Interviewer: The target is a phosphoribosyltransferase domain-containing protein from Gluconobacter, possibly just one domain of it: MVCVSCEARPPVWSQARAAFEYDEWSRKLILPLKYADRTENARVLAKFMITAGHDILQDADIIVPVPLHRRKLWSRRYNQAALLGRLIAKKSGKAFVPDALQRTRSTQPLARLSPKERLEQVEGVFCVRSRSAPHMRGRNIVLVDDVLTTGVTATYCAKALLEIGASSVNILVAARAGNADEDDHSFLKE

The starting design is a 66-residue minibinder: QDDEDLRDIIILFLILGYLIEELKEVSAKGGSSKKSKRKMKKLMKIIIKVVDVIIESLLELEDEDD

In silico complex, binder last:
Amino acid sequence: MVCVSCEARPPVWSQARAAFEYDEWSRKLILPLKYADRTENARVLAKFMITAGHDILQDADIIVPVPLHRRKLWSRRYNQAALLGRLIAKKSGKAFVPDALQRTRSTQPLARLSPKERLEQVEGVFCVRSRSAPHMRGRNIVLVDDVLTTGVTATYCAKALLEIGASSVNILVAARAGNADEDDHSFLKE
Amino acid sequence: QDDEDLRDIIILFLILGYLIEELKEVSAKGGSSKKSKRKMKKLMKIIIKVVDVIIESLLELEDEDD
Repeated sequence: MVCVSCEARPPVWSQARAAFEYDEWSRKLILPLKYADRTENARVLAKFMITAGHDILQDADIIVPVPLHRRKLWSRRYNQAALLGRLIAKKSGKAFVPDALQRTRSTQPLARLSPKERLEQVEGVFCVRSRSAPHMRGRNIVLVDDVLTTGVTATYCAKALLEIGASSVNILVAARAGNADEDDHSFLKE
Repeated sequence: QDDEDLRDIIILFLILGYLIEELKEVSAKGGSSKKSKRKMKKLMKIIIKVVDVIIESLLELEDEDD
């Protein structure tokens, strides 16, 4: 299993594409498509993503979703990135590997872990599954997620893929936080 | 298949209609202010993206019918 430190600073991916810049209006579009939770809504969102990512999808060999970031205790959320990734892969004719990336967890209590092992667990390490790694070497990978903000999670996922030998990693998301031209800081909240 | 594709296109047209109403409201309320013009530019960019996807989806239906 291959793990990546969560302290990565510079982005390691090649290119990123987003269907929408995340702002007041795109948020109003995206949220109903996400939370309506019907396949037709996901298909529509995927169409926007395919159009925005046409160039990186043409060269892609494999589509990989970002693993679910977190879960609330009293509600279950399906992995939106995996649903979008599957639909994009089907429409683009690309291979889809939904479980290529995992978040690692220790099976031992924190008290029994070394200081080094505790740091690794707290930083949130992502690894490429051992049985998936050989299929990814030399491949151009598109990493799919719903929103790109700071890029921290995407960076760790991309680093894990590159470390096992992927040829390139490109990012495809439904929305990204605006650049310095955006006056509204609400993007950073969700 | 064809029903799903038609349903997706209907959803896209509903989204387009919503965005056009938003554009009309921004135009009516904001007048000629710099903030209003910037808002209208952002909305028009999203509208163009929606139109592009509608056109691509319609062309895909035509190719399948042949």

Where do they meet?

Designer: The binder's two helices cover a hydrophobic patch formed by target Phe20, Trp25, Leu29, Val44 and Phe48. Target Asp23 and Glu24 make an acidic loop at one edge, while Glu40, Arg43, Lys47 and Lys91 line a mostly basic rim. All structures here are modelled, so every binding effect is a prediction, not a measurement.

Interviewer: Each variant is compared with the best design so far, the reference. What does Ile46Leu do in the binder's second helix?

Designer: Computed binding goes up, and this becomes the reference. Isoleucine rests against target Phe20, Trp25 and Ser26; leucine keeps the aromatic partners and trades Ser26 for Leu29. Binder Ile15 and Tyr18 also pick up target Leu33 and Leu29, respectively. Branching farther from the backbone probably suits this hydrophobic surface.

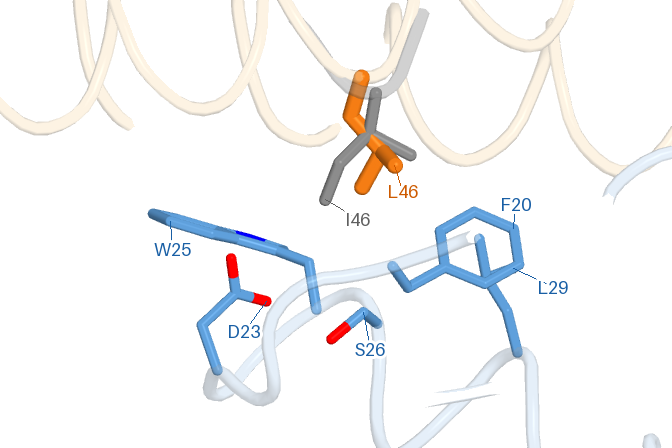
Ile46Leu beside target Phe20, Trp25, Ser26 and Leu29, with the old side chain gray, the new one orange and target residues blue. Here and below, any dashes link polar atoms that lie close in one sampled model; the text follows the consensus of the predictions, so the two can differ.

Interviewer: What about Asp5Asn, Val50Lys and Ser57Met together?

Designer: The variant falls far behind in the prediction, with no reliable placement on the target. In the reference, Asp5 pairs with target Arg43, Val50 lies against target Phe48, and Ser57 grazes target Lys47. Burying lysine's charge against an aromatic ring is a plausible culprit, but the effects cannot be separated.

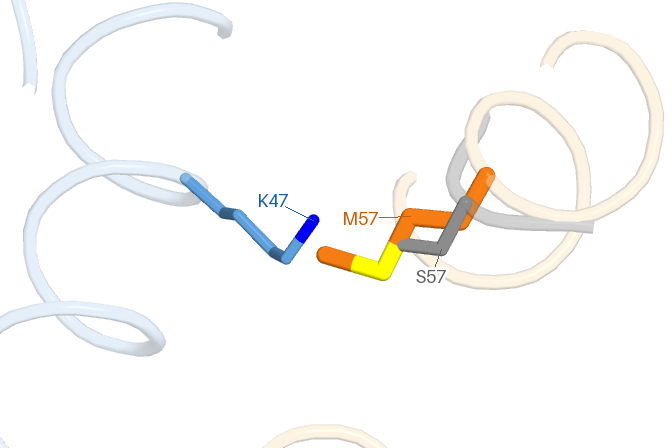
Ser57Met near target Lys47, with the variant laid onto the earlier pose.

Interviewer: And Leu19Tyr with Val53Ile?

Designer: The modelled interface deteriorates severely, leaving the binding arrangement uncertain. Binder Leu19 has no consistent partner, whereas Val53 nestles among target Lys47, Phe48 and Thr51. Isoleucine might crowd that spot, or tyrosine might disturb the binder's own packing.

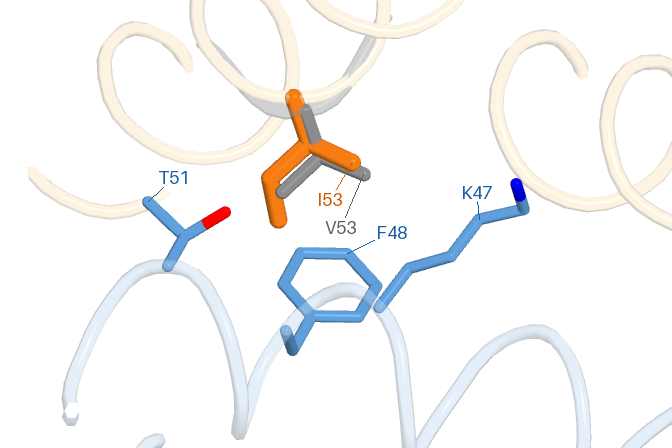
Val53Ile near target Lys47, Phe48 and Thr51, with the variant superimposed on the earlier pose.

Interviewer: How does Asp8Pro fare?

Designer: Computed binding drops sharply, and no trustworthy pose emerges. Asp8 sits against target Arg43, Val44 and Lys47 and forms a salt bridge with the arginine. Proline removes the charge and lacks the backbone hydrogen-bond donor a helix needs, so it probably damages both the contact and the first helix.

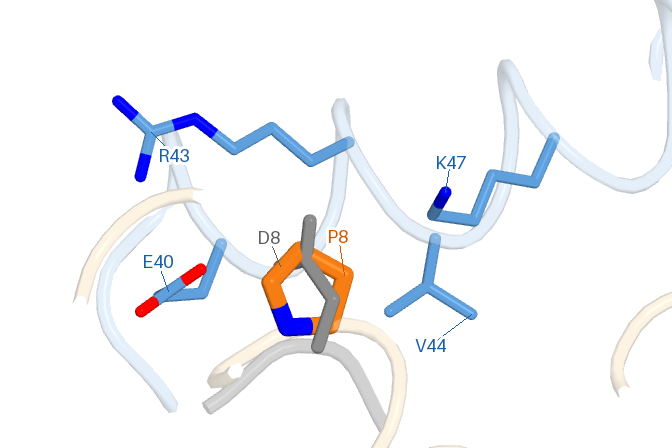
Asp8Pro with target Glu40, Arg43, Val44 and Lys47.

Interviewer: What happens with Lys39Ser and Glu60Gln?

Designer: The modelled interface improves, and both enter the reference. Lys39 simply leans on target Trp25, whereas the small serine hydrogen-bonds to Glu24 and Trp25, with a backbone bond to Trp25 too. Nearby, binder Lys42 gains contact with target Asp23 and a salt bridge to Glu24. Gln60 gives up glutamate's bridges to target Lys47 and Lys91, and the contacts gained earlier by binder Ile15 and Tyr18 fade. The new polar network is the likelier benefit, though this pair alone cannot establish that.

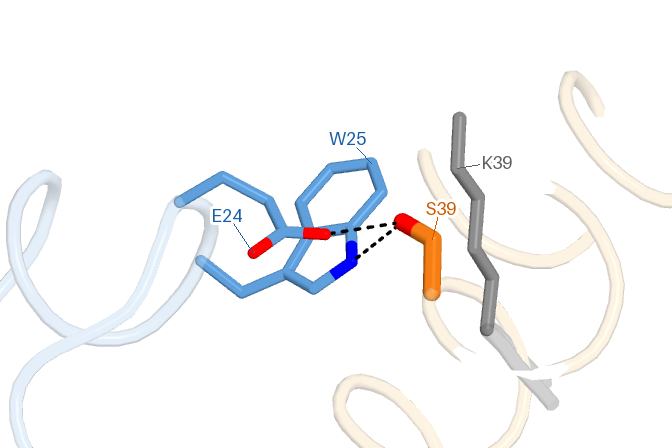
Lys39Ser beside target Glu24 and Trp25.

Interviewer: What does Lys42Ile do?

Designer: It comes out behind in the prediction. Isoleucine touches target Trp25 but abandons lysine's interactions with Asp23 and Glu24, and binder Ser39 loses some of its hydrogen bonding. Hydrophobic contact seems a poor substitute for charge pairing here.

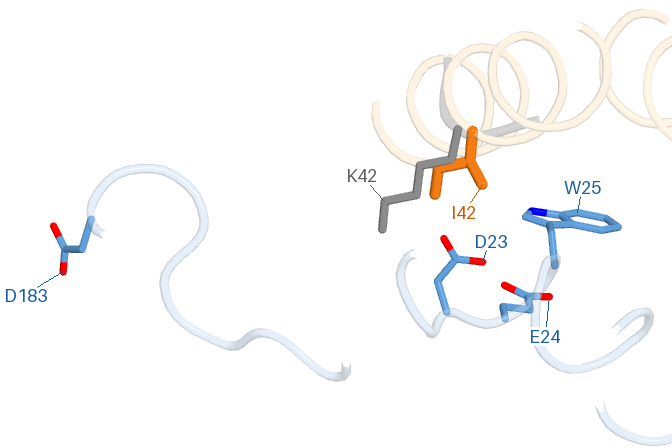
Lys42Ile near target Asp23, Glu24 and Trp25.

Interviewer: And Val50Thr?

Designer: Computed binding goes down a long way. Threonine is about valine's size and still meets target Phe48, but brings a hydroxyl into hydrophobic surroundings, where shedding water is probably costly. Farther off, binder Ser39 loses its hydrogen bonds to target Trp25, and Lys42 its bridge to target Glu24.

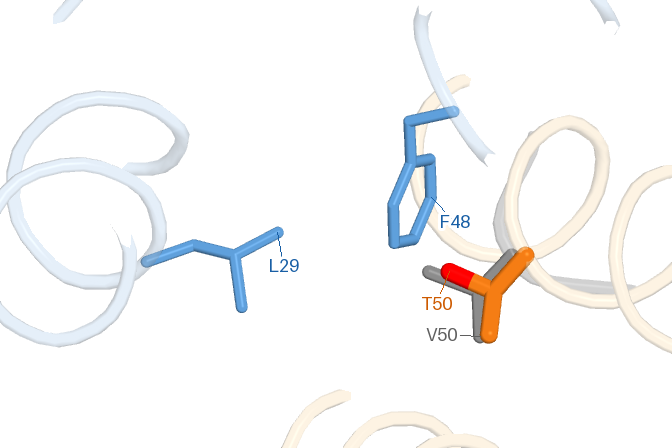
Val50Thr beside target Leu29 and Phe48.

Interviewer: What about reverting with Gln60Glu?

Designer: The prediction is essentially level, so the reference keeps glutamine. Glutamate turns a glancing contact with target Lys91 into a salt bridge, perhaps too exposed to water to matter. This points to Lys39Ser as the useful half of the earlier pair.

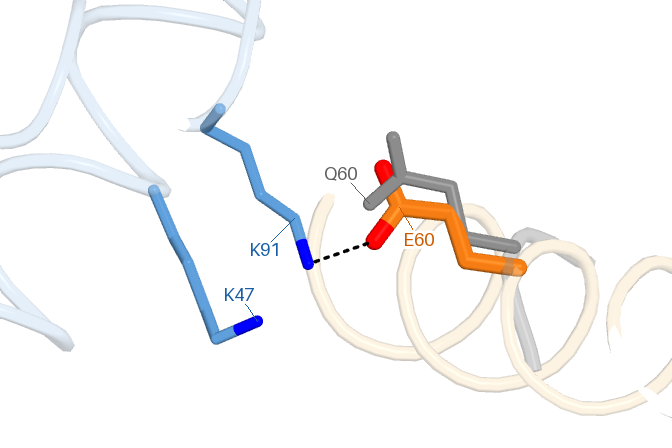
Gln60Glu near target Lys47 and Lys91.

Interviewer: How does Val26Ile compare?

Designer: Computed binding holds about steady, and valine stays. Both side chains reach from the first helix to target Trp25, and the extra carbon finds no new partner.

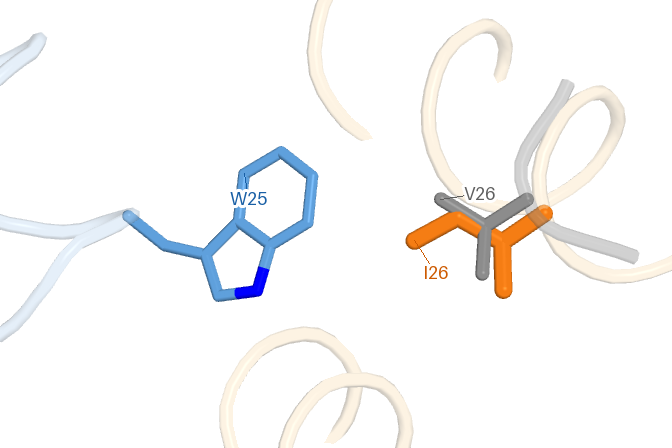
Val26Ile beside target Trp25.

Interviewer: What of Glu22Asp with Lys49Gln?

Designer: The modelled interface deteriorates. Binder position 22 still touches target Trp25. Gln49 keeps lysine's hydrogen bond to the target Ala19 backbone and its contact with Phe20, but no longer packs against Ala19 or Phe48. Binder Leu46 also loses target Leu29, and Ser39 its backbone bond to target Trp25. Lysine's long hydrocarbon stem may matter, though either substitution could be responsible.

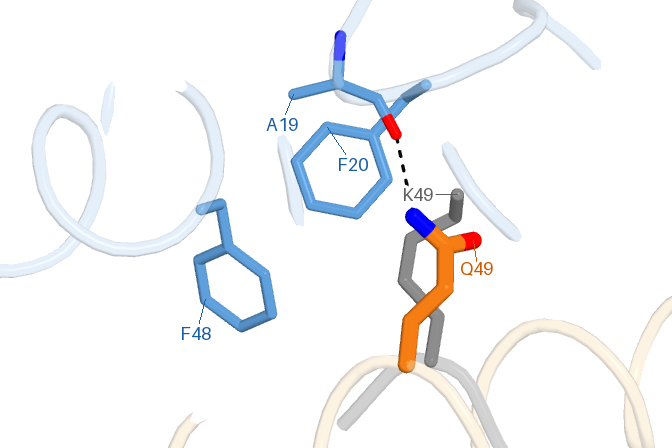
Lys49Gln with target Ala19, Phe20 and Phe48.

Interviewer: And going back with Leu46Ile?

Designer: Computed binding goes down. Isoleucine retains target Phe20, Trp25 and Ser26 but misses Leu29, while binder Lys49 loses packing against target Ala19 and Phe48. The two isomers are equally large, so shape appears to decide it.

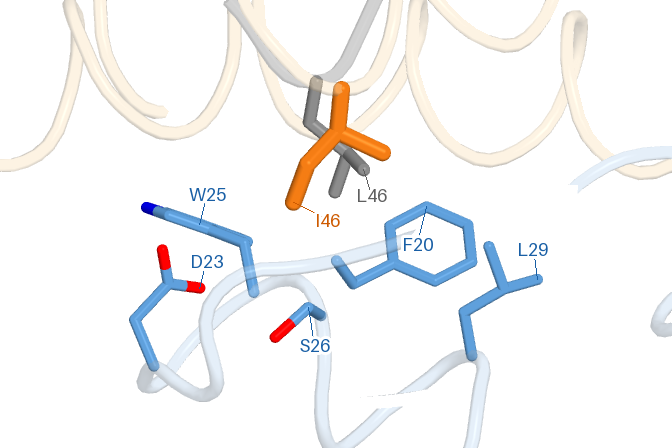
Leu46Ile among target Phe20, Trp25, Ser26 and Leu29.

Interviewer: What do Glu22Phe and Lys42Glu do together?

Designer: They come out far behind in the prediction. Phe22 keeps target Trp25 and adds Lys28, but Glu42 loses the bridge to target Glu24 and puts a negative charge beside Asp23. Repulsion is a likely cause, consistent with the cost of losing this lysine earlier, although phenylalanine may contribute.

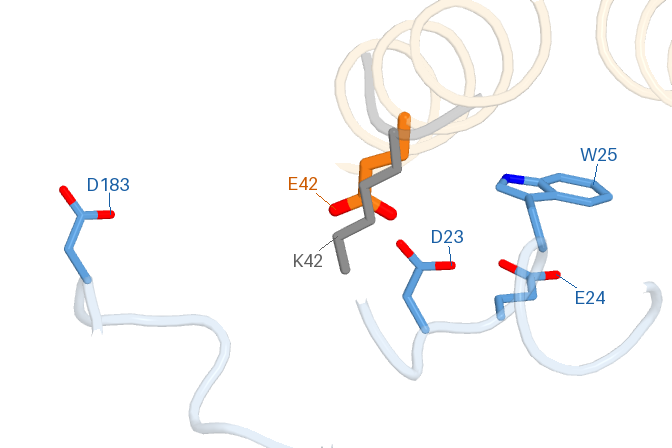
Lys42Glu near target Asp23, Glu24 and Trp25.

Interviewer: And Asp8Glu with Leu46Trp?

Designer: Computed binding plunges, and the binder cannot be placed with confidence. Tryptophan may be too bulky for leucine's niche among target Phe20, Trp25, Ser26 and Leu29. Glutamate keeps the charge that pairs with target Arg43, but its extra length could also upset the fit.

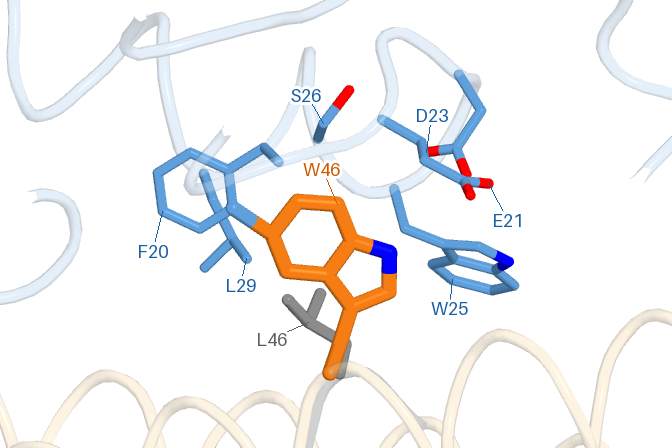
Leu46Trp among target Phe20, Trp25, Ser26 and Leu29.

Interviewer: What does Glu64Met change?

Designer: The prediction hardly moves, and the substitution is not kept. Near the end of the binder's second helix, neither side chain makes lasting contact with the target.

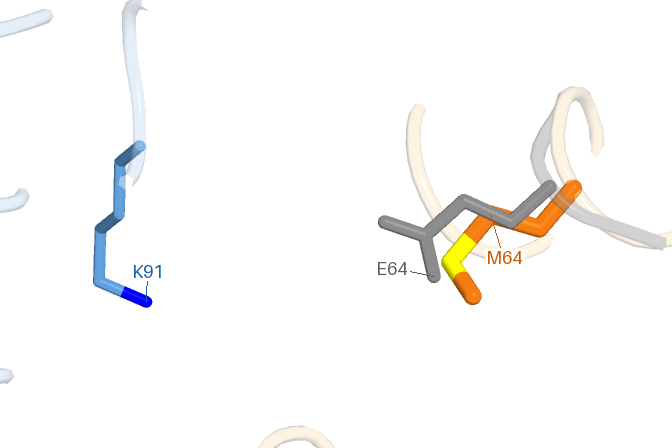
Glu64Met shown with target Lys91.

Interviewer: How about Arg7Glu, Lys41Arg and Gln60Glu?

Designer: This variant comes out ahead in the prediction, and all three are carried forward. Arg7 sits near the like-charged target Arg43; glutamate forms a salt bridge with it instead, though now close to the like-charged target Glu40. Binder position 41 stays clear of the target, and Glu60 regains target Lys91. Since Gln60Glu alone makes little difference, the charge reversal is the likeliest explanation, but it is not isolated.

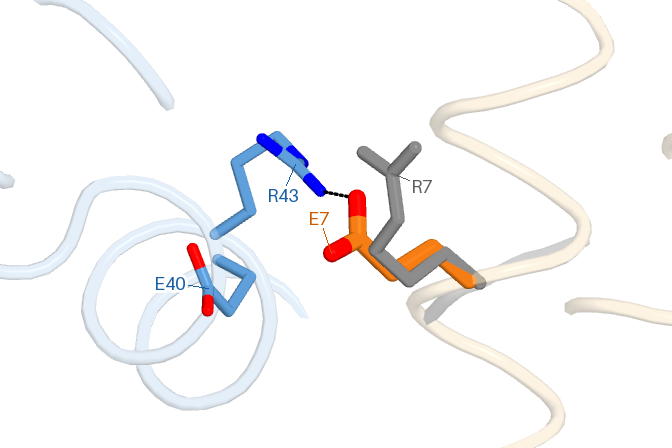
Arg7Glu beside target Glu40 and Arg43.

Interviewer: What happens with Glu7Tyr and Val50Met?

Designer: The modelled interface deteriorates badly. Tyrosine rests on target Glu40 and forfeits the Arg43 bridge, while binder Asp8 loses target Val44. Methionine still touches target Phe48, but may be too long for valine's space. Either substitution, or both, could account for the loss.

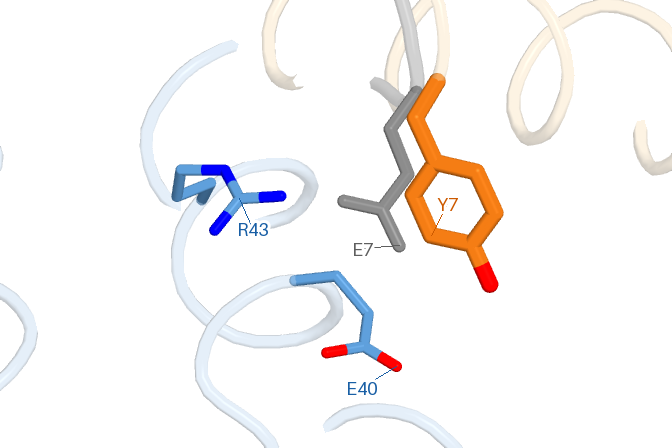
Glu7Tyr beside target Glu40 and Arg43.

Interviewer: And Arg38Ser, Lys42Arg and Lys49Asp?

Designer: Computed binding falls steeply. Binder position 38 has no steady partner either way. Arg42 bridges to target Glu21 and Asp23 instead of Glu24, and binder Ser39 loses its hydrogen bonds. The short Asp49 only brushes target Ala19 and Phe48, giving up the Ala19 backbone bond and the Phe20 contact. Both disruptions look costly, but the blame cannot be divided.

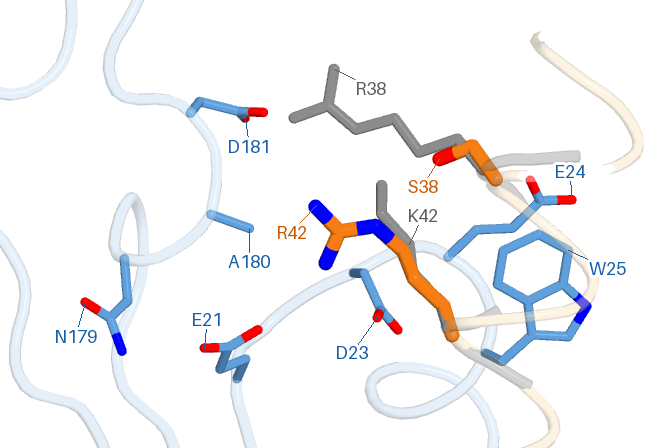
Lys42Arg and Arg38Ser near target Glu21, Asp23, Glu24 and Trp25.

Interviewer: Which design is best overall?

Designer: The one carrying Arg7Glu, Lys39Ser, Lys41Arg and Ile46Leu, with position 60 back at glutamate. It comes out far ahead of the start in the prediction, with a confidently modelled interface.

Its sequence is: QDDEDLEDIIILFLILGYLIEELKEVSAKGGSSKKSKRSMRKLMKLIIKVVDVIIESLLELEDEDD

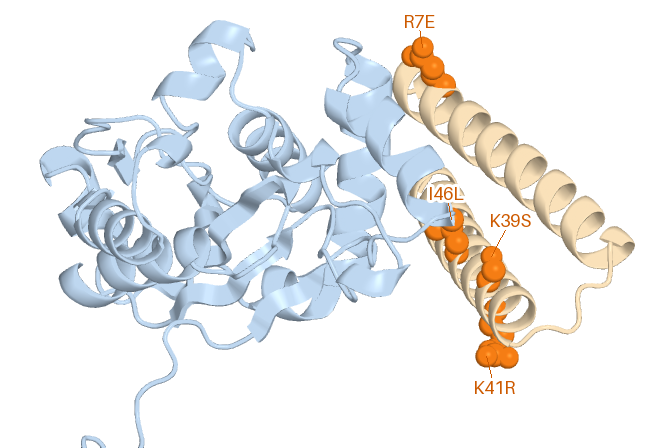
The final complex, with the target pale blue, the binder pale orange and side chains differing from the start as orange spheres.

Interviewer: So what does this target want from a binder?

Designer: The predictions favor a closely fitted hydrophobic center: binder Leu46 against target Phe20, Trp25 and Leu29, and compact valines at 50 and 53 against target Phe48. Binder Ile11, Leu12, Ile15 and Leu43 complete that surface, though none is varied here.

Around it, they favor a small hydrogen-bonding serine at 39, lysine at 42 facing the target's acidic loop, and lysine at 49 reaching the target Ala19 backbone. Acidic side chains at binder 7 and 8 suit target Arg43, while the substitutions tried at 26, 60 and 64 matter little.

They disfavor proline at 8, polarity at 50, isoleucine at 46 and loss of the positive charge at 42. Extra bulk at 46, 50 or 53 also looks risky, although that evidence comes only from combined substitutions.